Mutating a nanobody against a DUF4168 domain-containing protein

The target was a DUF4168 domain-containing protein from Rhodobacterales.

Target sequence: MPNAKMFTTALTALTIAVAPVATLPAMAQQSTAQAEISDTELDAFVVAFEDVIAIEQEYGTRLQDVTDEAEKQALINEAQAEITQAVEEAPDIEVDRYVEILEIAQADPDLQAKLTSRLQN

Starting nanobody, numbered sequentially along the chain: QVQLQESGGGLVQPGGSLRLSCSASGSLFTPIVMGWYRQALGKQRELVANITRGGRTRYIDSVKGRFTISRDNAKNMVYLQMNSLKPEDTAVYFCNALQRVFGKPFELEDYWGQGTQVTVSS

Co-folded model of the target and the binder:
């Protein structure tokens, strides 16, 4: 039987990675004035997004046996750093643009459909 | 529904090698991430390695340098080459595939194989 889970961490994982930067959302809103998202950008986003999911699987395993809160927080911080690095290294997309696309996709059904198509191949 | 079938497990001496294979069928789409987990007796299932459609790999520290994950997207296959096997690698190995929940682009669904036993013993 397949195990259906609501896996929302891809959106929250990047938010976790950049959450300490309190002023970034305001700067990102200014840069979102360029709202049109090309097919090339969507392709680049999907590659980065899939890399982030793979990191989250690793840290999910490492966290499952950790009971000490300080150690847990250290692993969460490490995961955030790894996710940020993966997005920084991703070809053809910048971190700010990745975050912008994530945010737009939460409320835009046309973008959701385009992303779904690419994620389902 | 994605259906996964593992093969390649068995009994091997310490220092030996095995190659695990997993085929994914029943889906029109390439899974976004595929991987191998293992579960030793009395322990929780843990990630061993995963690989994205683009070929980026990750490994847990205890297998780095000994295990290599690879995938063939055209055949929906994932492989785990296991070298320099140790008794602590003894476990049931499960193939895993992550797929989007249909119609919900930010929700993922795990699919699992039935598992293949790997036993490392002299």
């Amino acid at each position: 039987m397949p195990n259906a889970k609501m896996f929302t961490t891809a959106l929250t994982a990047l938010t976790i990675a950049v959450a300490p930067v309190a002023t970034l959302p305001a700067m990102a809103q200014q840069s979102t004035a360029q709202a049109e998202i090309s097919d090339t950008e969507l392709d680049a986003f999907v590659v980065a997004f899939e890399d982030v999911i793979a990191i989250e699987q690793e840290y999910g395993t490492r966290l499952q046996d950790v009971t000490d809160e300080a150690e847990k927080q250290a692993l969460i911080n490490e995961a955030q750093a790894e996710i940020t690095q993966a997005v920084e290294e991703a070809p053809d997309i910048e971190v700010d643009r990745y975050v912008e696309i994530l945010e737009i996709a939460q409320a835009d059904p046309d973008l959701q459909a385009k992303l779904t198509s690419r994620l389902q191949n | 529904q994605v259906q996964l079938q593992e093969s390649g497990g068995g009994l091997v001496q310490p220092g030996g090698s095995l190659r695990l294979s997993c085929s994914a069928s029943g889906s029109l789409f390439t899974p976004i991430v595929m991987g191998w987990y293992r579960q030793a007796l009395g322990k929780q299932r843990e990630l061993v390695a995963n690989i994205t459609r683009g070929g980026r790999t990750r490994y847990i520290d205890s297998v780095k340098g000994r295990f290599t994950i690879s995938r063939d997207n055209a055949k929906n296959m994932v492989y785990l080459q296991m070298n320099s096997l140790k008794p602590e690698d003894t476990a049931v190995y499960f193939c895993n595939a992550l797929q989007r929940v249909f119609g919900k682009p930010f929700e993922l669904e795990d699919y699992w194989g039935q598992g293949t036993q790997v036993t490392v013993s002299s």

All structures and effects on binding described here were computed, not measured, and may be mistaken.

The first mutant, I32P in CDR1, was level with the starting design by the score. The binder's I32 had rested against target residues E50 and L119, and proline kept only the E50 contact. Elsewhere, the binder's R53 gained packing against target E50, while its Q44 and L108 drew away from target Q64 and F7. These shifts appeared to cost little, and the starting sequence remained the working design.

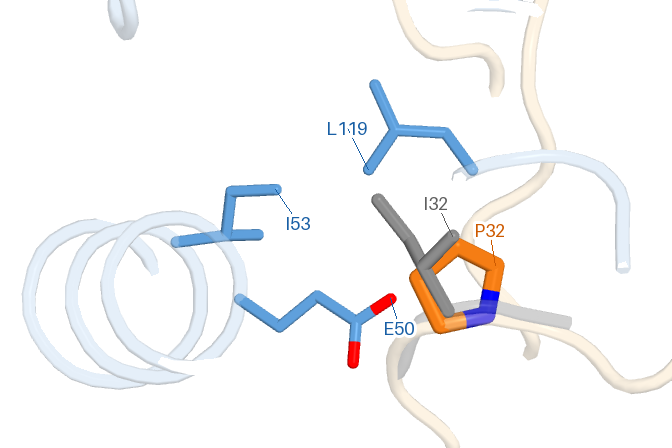
I32P beside target E50, I53 and L119, with the old side chain in gray, the new one in orange and target residues in blue. Only one of the repeated predictions is pictured each time, with dashes for its possible hydrogen bonds; the text follows the consensus of the predictions, so the two can differ.

T52R, in CDR2, was inferior by the score and was set aside. The binder's threonine had only grazed target E50, D51 and A54, and with arginine the complex could not be modelled with confidence. A positive charge might seem suited to those two acidic neighbors, but there may have been too little room for so long a side chain.

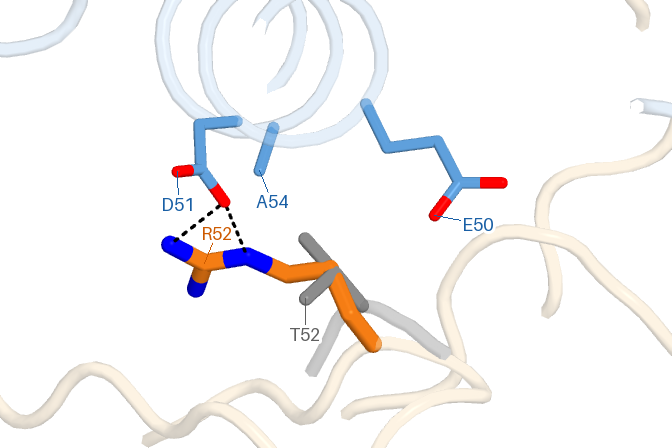
T52R with target E50, D51 and A54.

The CDR3 mutation L98T proved superior by the score. The binder's leucine had packed against target Q57, whereas threonine formed a hydrogen bond with it. In exchange, the binder's Y37 and N96 gave up their own hydrogen bonds to Q57; its L108 also left target F7, and its R53 gained packing on target E50. A small hydroxyl-bearing residue probably suited the glutamine's polar amide better than a hydrocarbon did. L98T entered the working design.

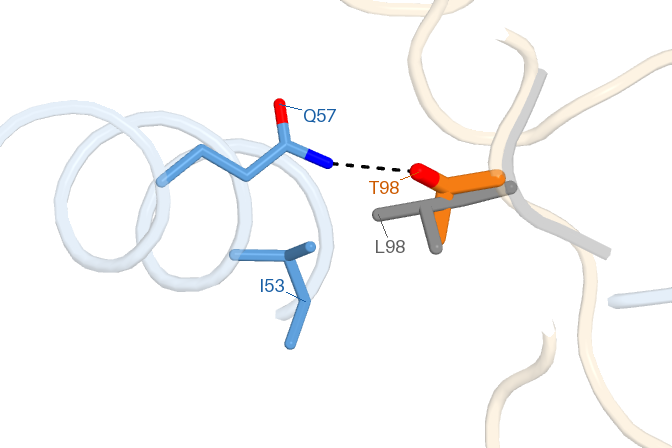
L98T with target I53 and Q57.

V33L, in CDR1, was far inferior to this new working design by the score. The binder's valine had lain against target I53, and the leucine mutant yielded no reliable binding arrangement. Both side chains are hydrophobic, but leucine is longer and branches farther from the backbone, so the result suggested a site sensitive to size and shape. Valine was retained.

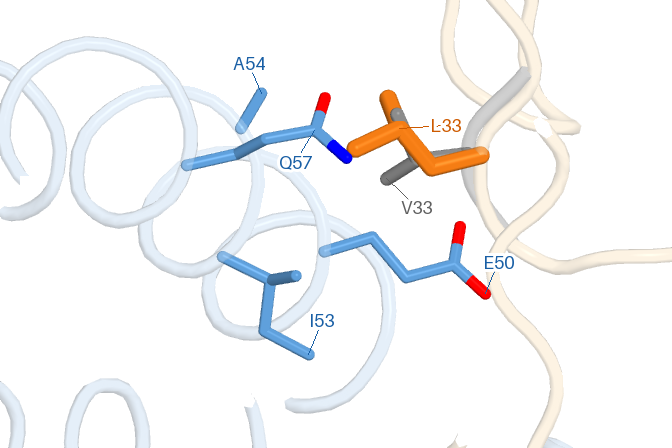
V33L among target E50, I53, A54 and Q57.

When I32P was tried alongside L98T, the score was essentially unchanged. Here the binder's isoleucine touched target E50 and I53, while proline touched E50 and L119. The binder's T52 also reached target E50, and its R100 traded packing on target T116 and Q120 for F49. The rearrangement brought no net advantage, and the mutation was not kept.

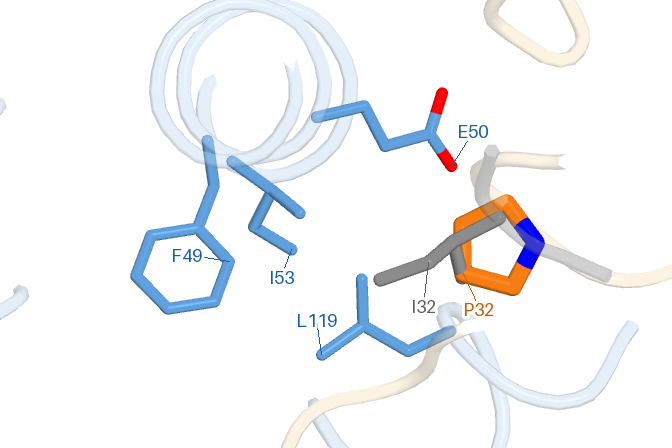
I32P with target F49, E50, I53 and L119.

By the score, the CDR2 mutant R53L was far inferior. The binder's arginine had made a salt bridge with target E50, hydrogen bonded to the backbone of R118 and L119, and packed against E50, L119 and N121. It thus linked an acidic helix face to the target's C-terminal end. Leucine offers neither a charge nor side-chain hydrogen bond donors, which plausibly explained why the mutant could not be placed confidently on the target. Arginine stayed.

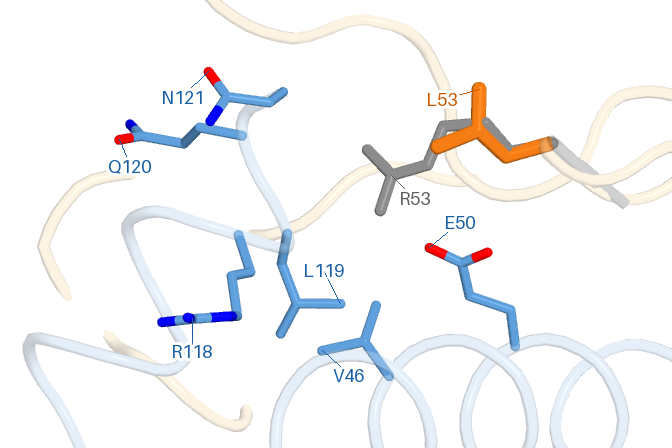
R53L laid onto the earlier design's pose, with target V46, E50, R118, L119, Q120 and N121.

R58L, also in CDR2, was likewise inferior by a wide margin in the score. The binder's R58 had stretched across target A54 and I55 and formed salt bridges with target E58 and E82. Leucine could in principle supply the nonpolar packing, but it cannot pair with carboxylates, and no dependable complex emerged. The charged tip therefore seemed to be the important part of this arginine, which was retained.

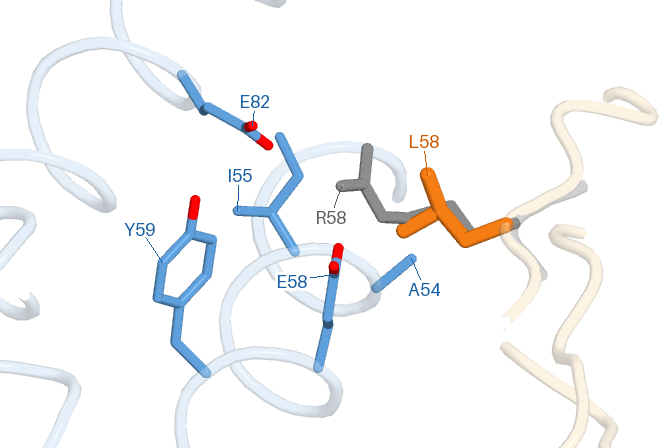
R58L with target A54, I55, E58, Y59 and E82.

F106M, in CDR3, scored on a par with the working design. The binder's phenylalanine had sat in a hydrophobic patch formed by target F45, F49, L102 and A105. Methionine reached only F49 and A105, and the binder's R53 lost its packing on target E50. A flexible nonpolar chain apparently served this patch about as well as a ring, but without a gain it was not adopted.

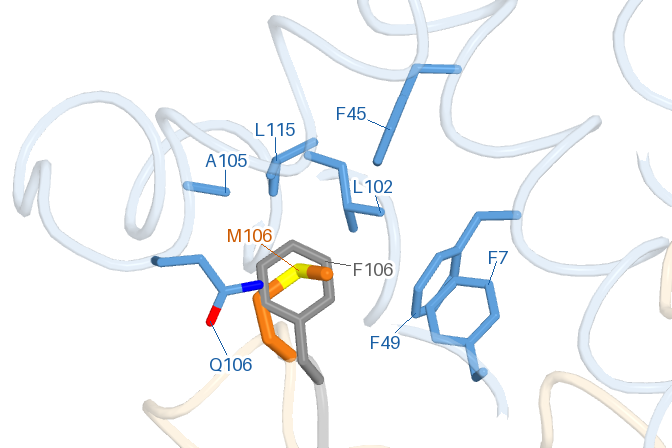
F106M with target F7, F45, F49, L102, A105, Q106 and L115.

The CDR3 mutant R100A was far superior by the score. The binder's arginine had hydrogen bonded to the backbone of target T116 and lain against T116, L119 and Q120. Alanine kept the L119 contact, and the binder's A100 and V101 both formed backbone hydrogen bonds with target Q120. Removing a long, flexible side chain may have let the loop settle against the end of the target helix. Unlike the binder's R53 and R58, this arginine had no salt bridge with the target to lose. R100A joined L98T in the working design.

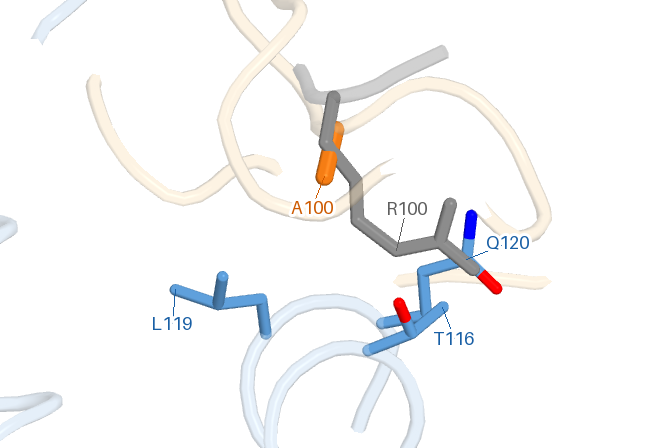
R100A with target T116, L119 and Q120.

On the L98T+R100A background, I32P made no appreciable difference to the score. Proline added target L119 to the E50 contact that isoleucine had made, and the binder's R53 and Q99 gained packing on target E50 and Q120, respectively. However, the binder's F29 and V101 lost their contacts with Q120, and its P105 left target T116. Gains and losses seemed to cancel, and isoleucine remained.

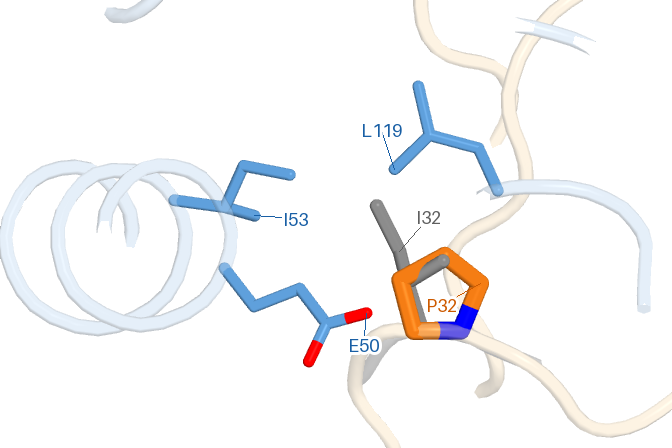
I32P with target E50, I53 and L119.

V33A, in CDR1, gave a mutant far inferior by the score. Alanine lost the valine's packing on target I53 and only brushed target Q57. New contacts from the binder's I32 to target I53, and from its R53 to target E50, evidently did not compensate. Taken with V33L, this suggested a close fit in which alanine was too small and leucine too large or differently shaped. Valine was again kept.

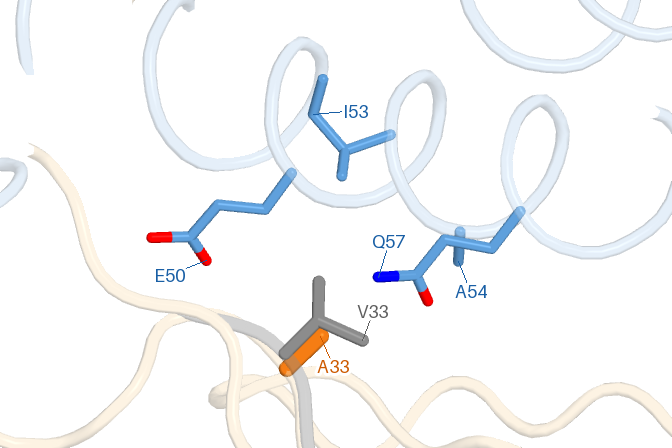
V33A among target E50, I53, A54 and Q57.

The score rated Y59N, in CDR2, about equal to the working design. The binder's tyrosine had made only glancing contact with target E58, and asparagine had no persistent partner on the target. Although adjacent to the binder's sensitive R58, this position seemed to contribute little to the interface. The mutation was not carried forward.

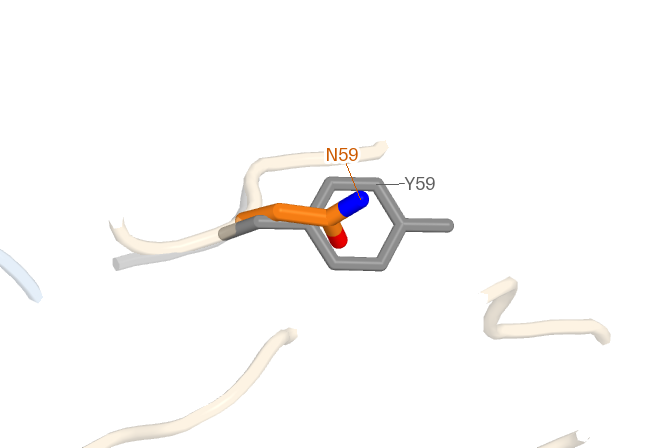
Y59N, with no target residue near enough to be drawn.

Y111P, at the end of CDR3, was inferior by the score. The binder's tyrosine had scarcely reached target K5 and proline made no lasting contact, yet the nanobody shifted on the target. Its V101 lost the backbone hydrogen bond to target Q120, and its P105 left target Q112 and T116, although new packing appeared, including binder V101 on target T116 and binder F102 on target F45. Proline restricts the backbone and may have disturbed the loop from its base. The mutant was discarded.

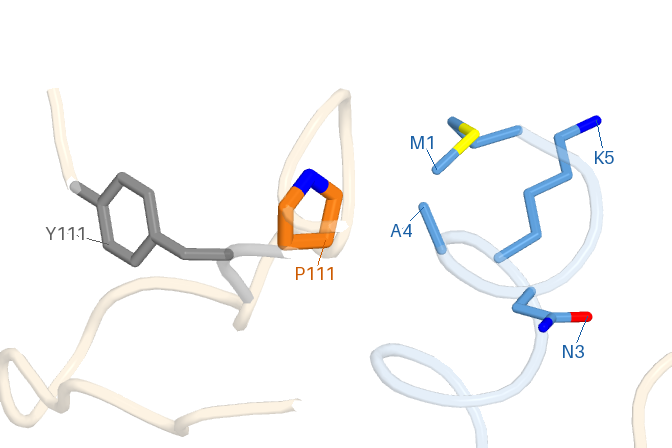
Y111P with target M1, N3, A4 and K5.

L108P, within CDR3, was superior by the score. The binder's leucine had packed against target I53, which proline only skimmed. The binder's F102 replaced its P105 against target T116, its R53 gained packing on target E50, and its V101 lost the hydrogen bond to target Q120. These contacts did not clearly explain the gain, though proline may have favored a useful loop shape. The working design became L98T+R100A+L108P.

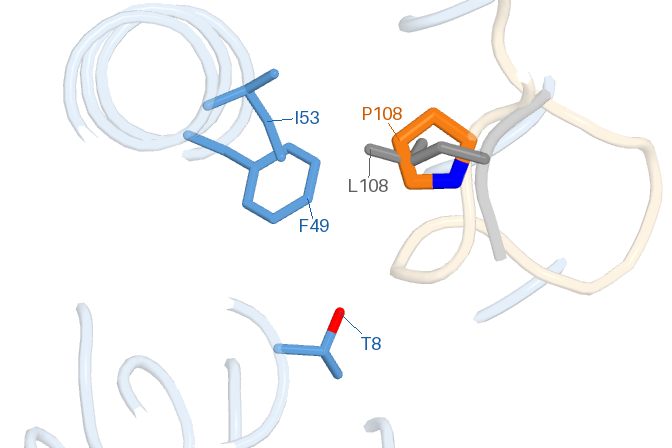
L108P with target T8, F49 and I53.

Introduced into this design, I32P was inferior by the score. Both isoleucine and proline touched target E50 and L119, and the contact changes lay in CDR3. The binder's A100 lost its backbone hydrogen bond to target Q120, and its P105 left target Q112. Its F102 moved from target T116 to F45 and F49, while its V101 took up T116. A previously neutral mutation thus carried a cost, perhaps because the altered CDR3 accommodated it less easily. It was not kept.

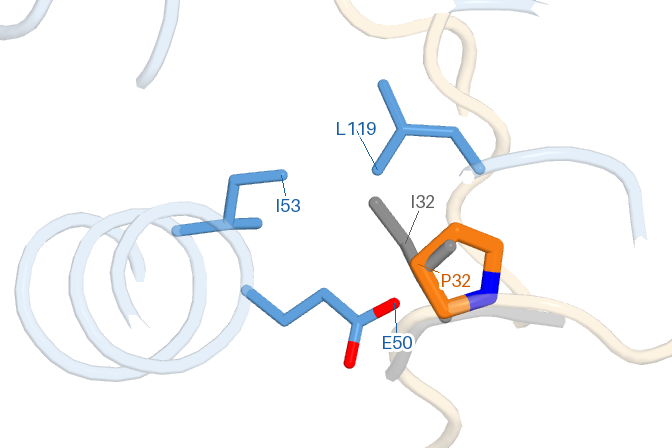
I32P beside target E50, I53 and L119.

The score placed T98P, in CDR3, as far inferior to the working design. The binder's threonine had hydrogen bonded to target Q57, whereas proline hardly met I53 or Q57. The binder's L47 and N96 picked up contacts with Q57, but its R53 lost both packing and a hydrogen bond to target L119, and its F102 moved from target T116 to F45. With L98T, this pointed to a useful role for the hydroxyl, although proline may also have distorted the backbone. Threonine stayed.

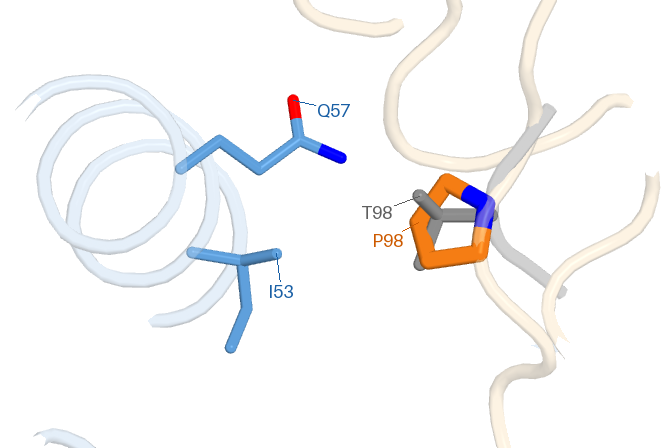
T98P with target I53 and Q57.

F29S, in CDR1, left the score about where it was. Serine lay against target Q120 as the binder's phenylalanine had, suggesting that this contact did not need a large aromatic side chain. The mutation was not adopted.

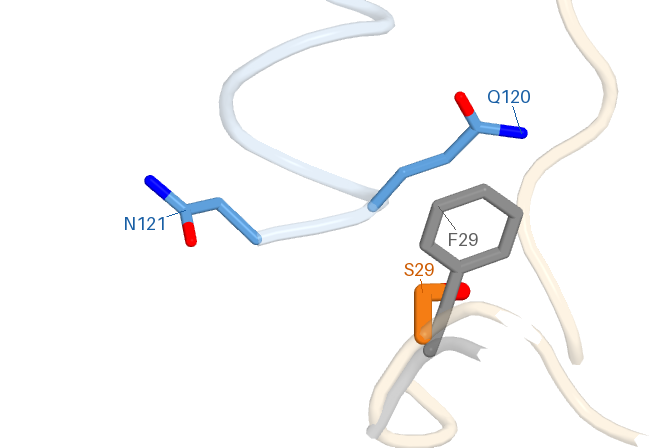
F29S with target Q120 and N121.

The best design overall was L98T+R100A+L108P, which was far superior to the starting nanobody by the score and had a confidently predicted interface.

Final sequence: QVQLQESGGGLVQPGGSLRLSCSASGSLFTPIVMGWYRQALGKQRELVANITRGGRTRYIDSVKGRFTISRDNAKNMVYLQMNSLKPEDTAVYFCNATQAVFGKPFEPEDYWGQGTQVTVSS

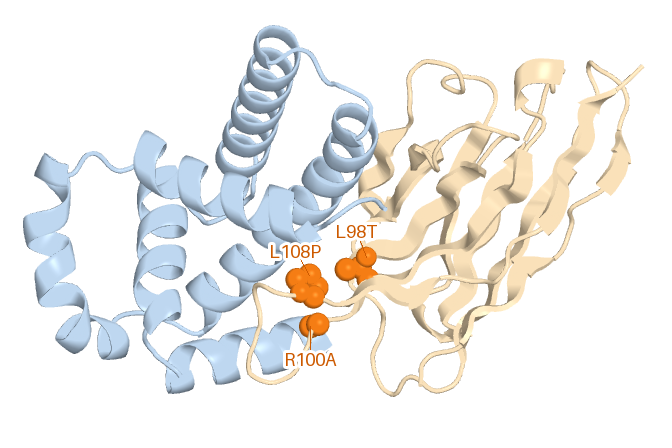
The whole final complex, with the target in pale blue, the binder in pale orange and the side chains that differ from the start as orange spheres.

Overall, the predictions favored a binder that met this target's acidic helical surface with arginines in CDR2. The binder's R53 paired with target E50 and reached the C-terminal backbone, while its R58 paired with target E58 and E82. Valine was favored at binder position 33 against target I53, and threonine at 98 for a hydrogen bond to target Q57. Alanine was preferred to arginine at binder position 100, beside target L119 and Q120, and proline to leucine at 108, possibly for loop shape. At binder position 106, either phenylalanine or methionine suited the hydrophobic patch around target F49 and A105. The salt bridge from binder R56 to target D51 and the hydrogen bonds from binder N50 to target A54 and Q57 were present in both the starting and final models, but were not tested by mutation.

The predictions disfavored leucine in place of the binder's R53 or R58, either leucine or alanine at 33, arginine at 52, and proline at 98 or 111. Proline at 32 never helped and became a liability once L108P was present, whereas binder positions 29 and 59 tolerated smaller polar side chains without benefit.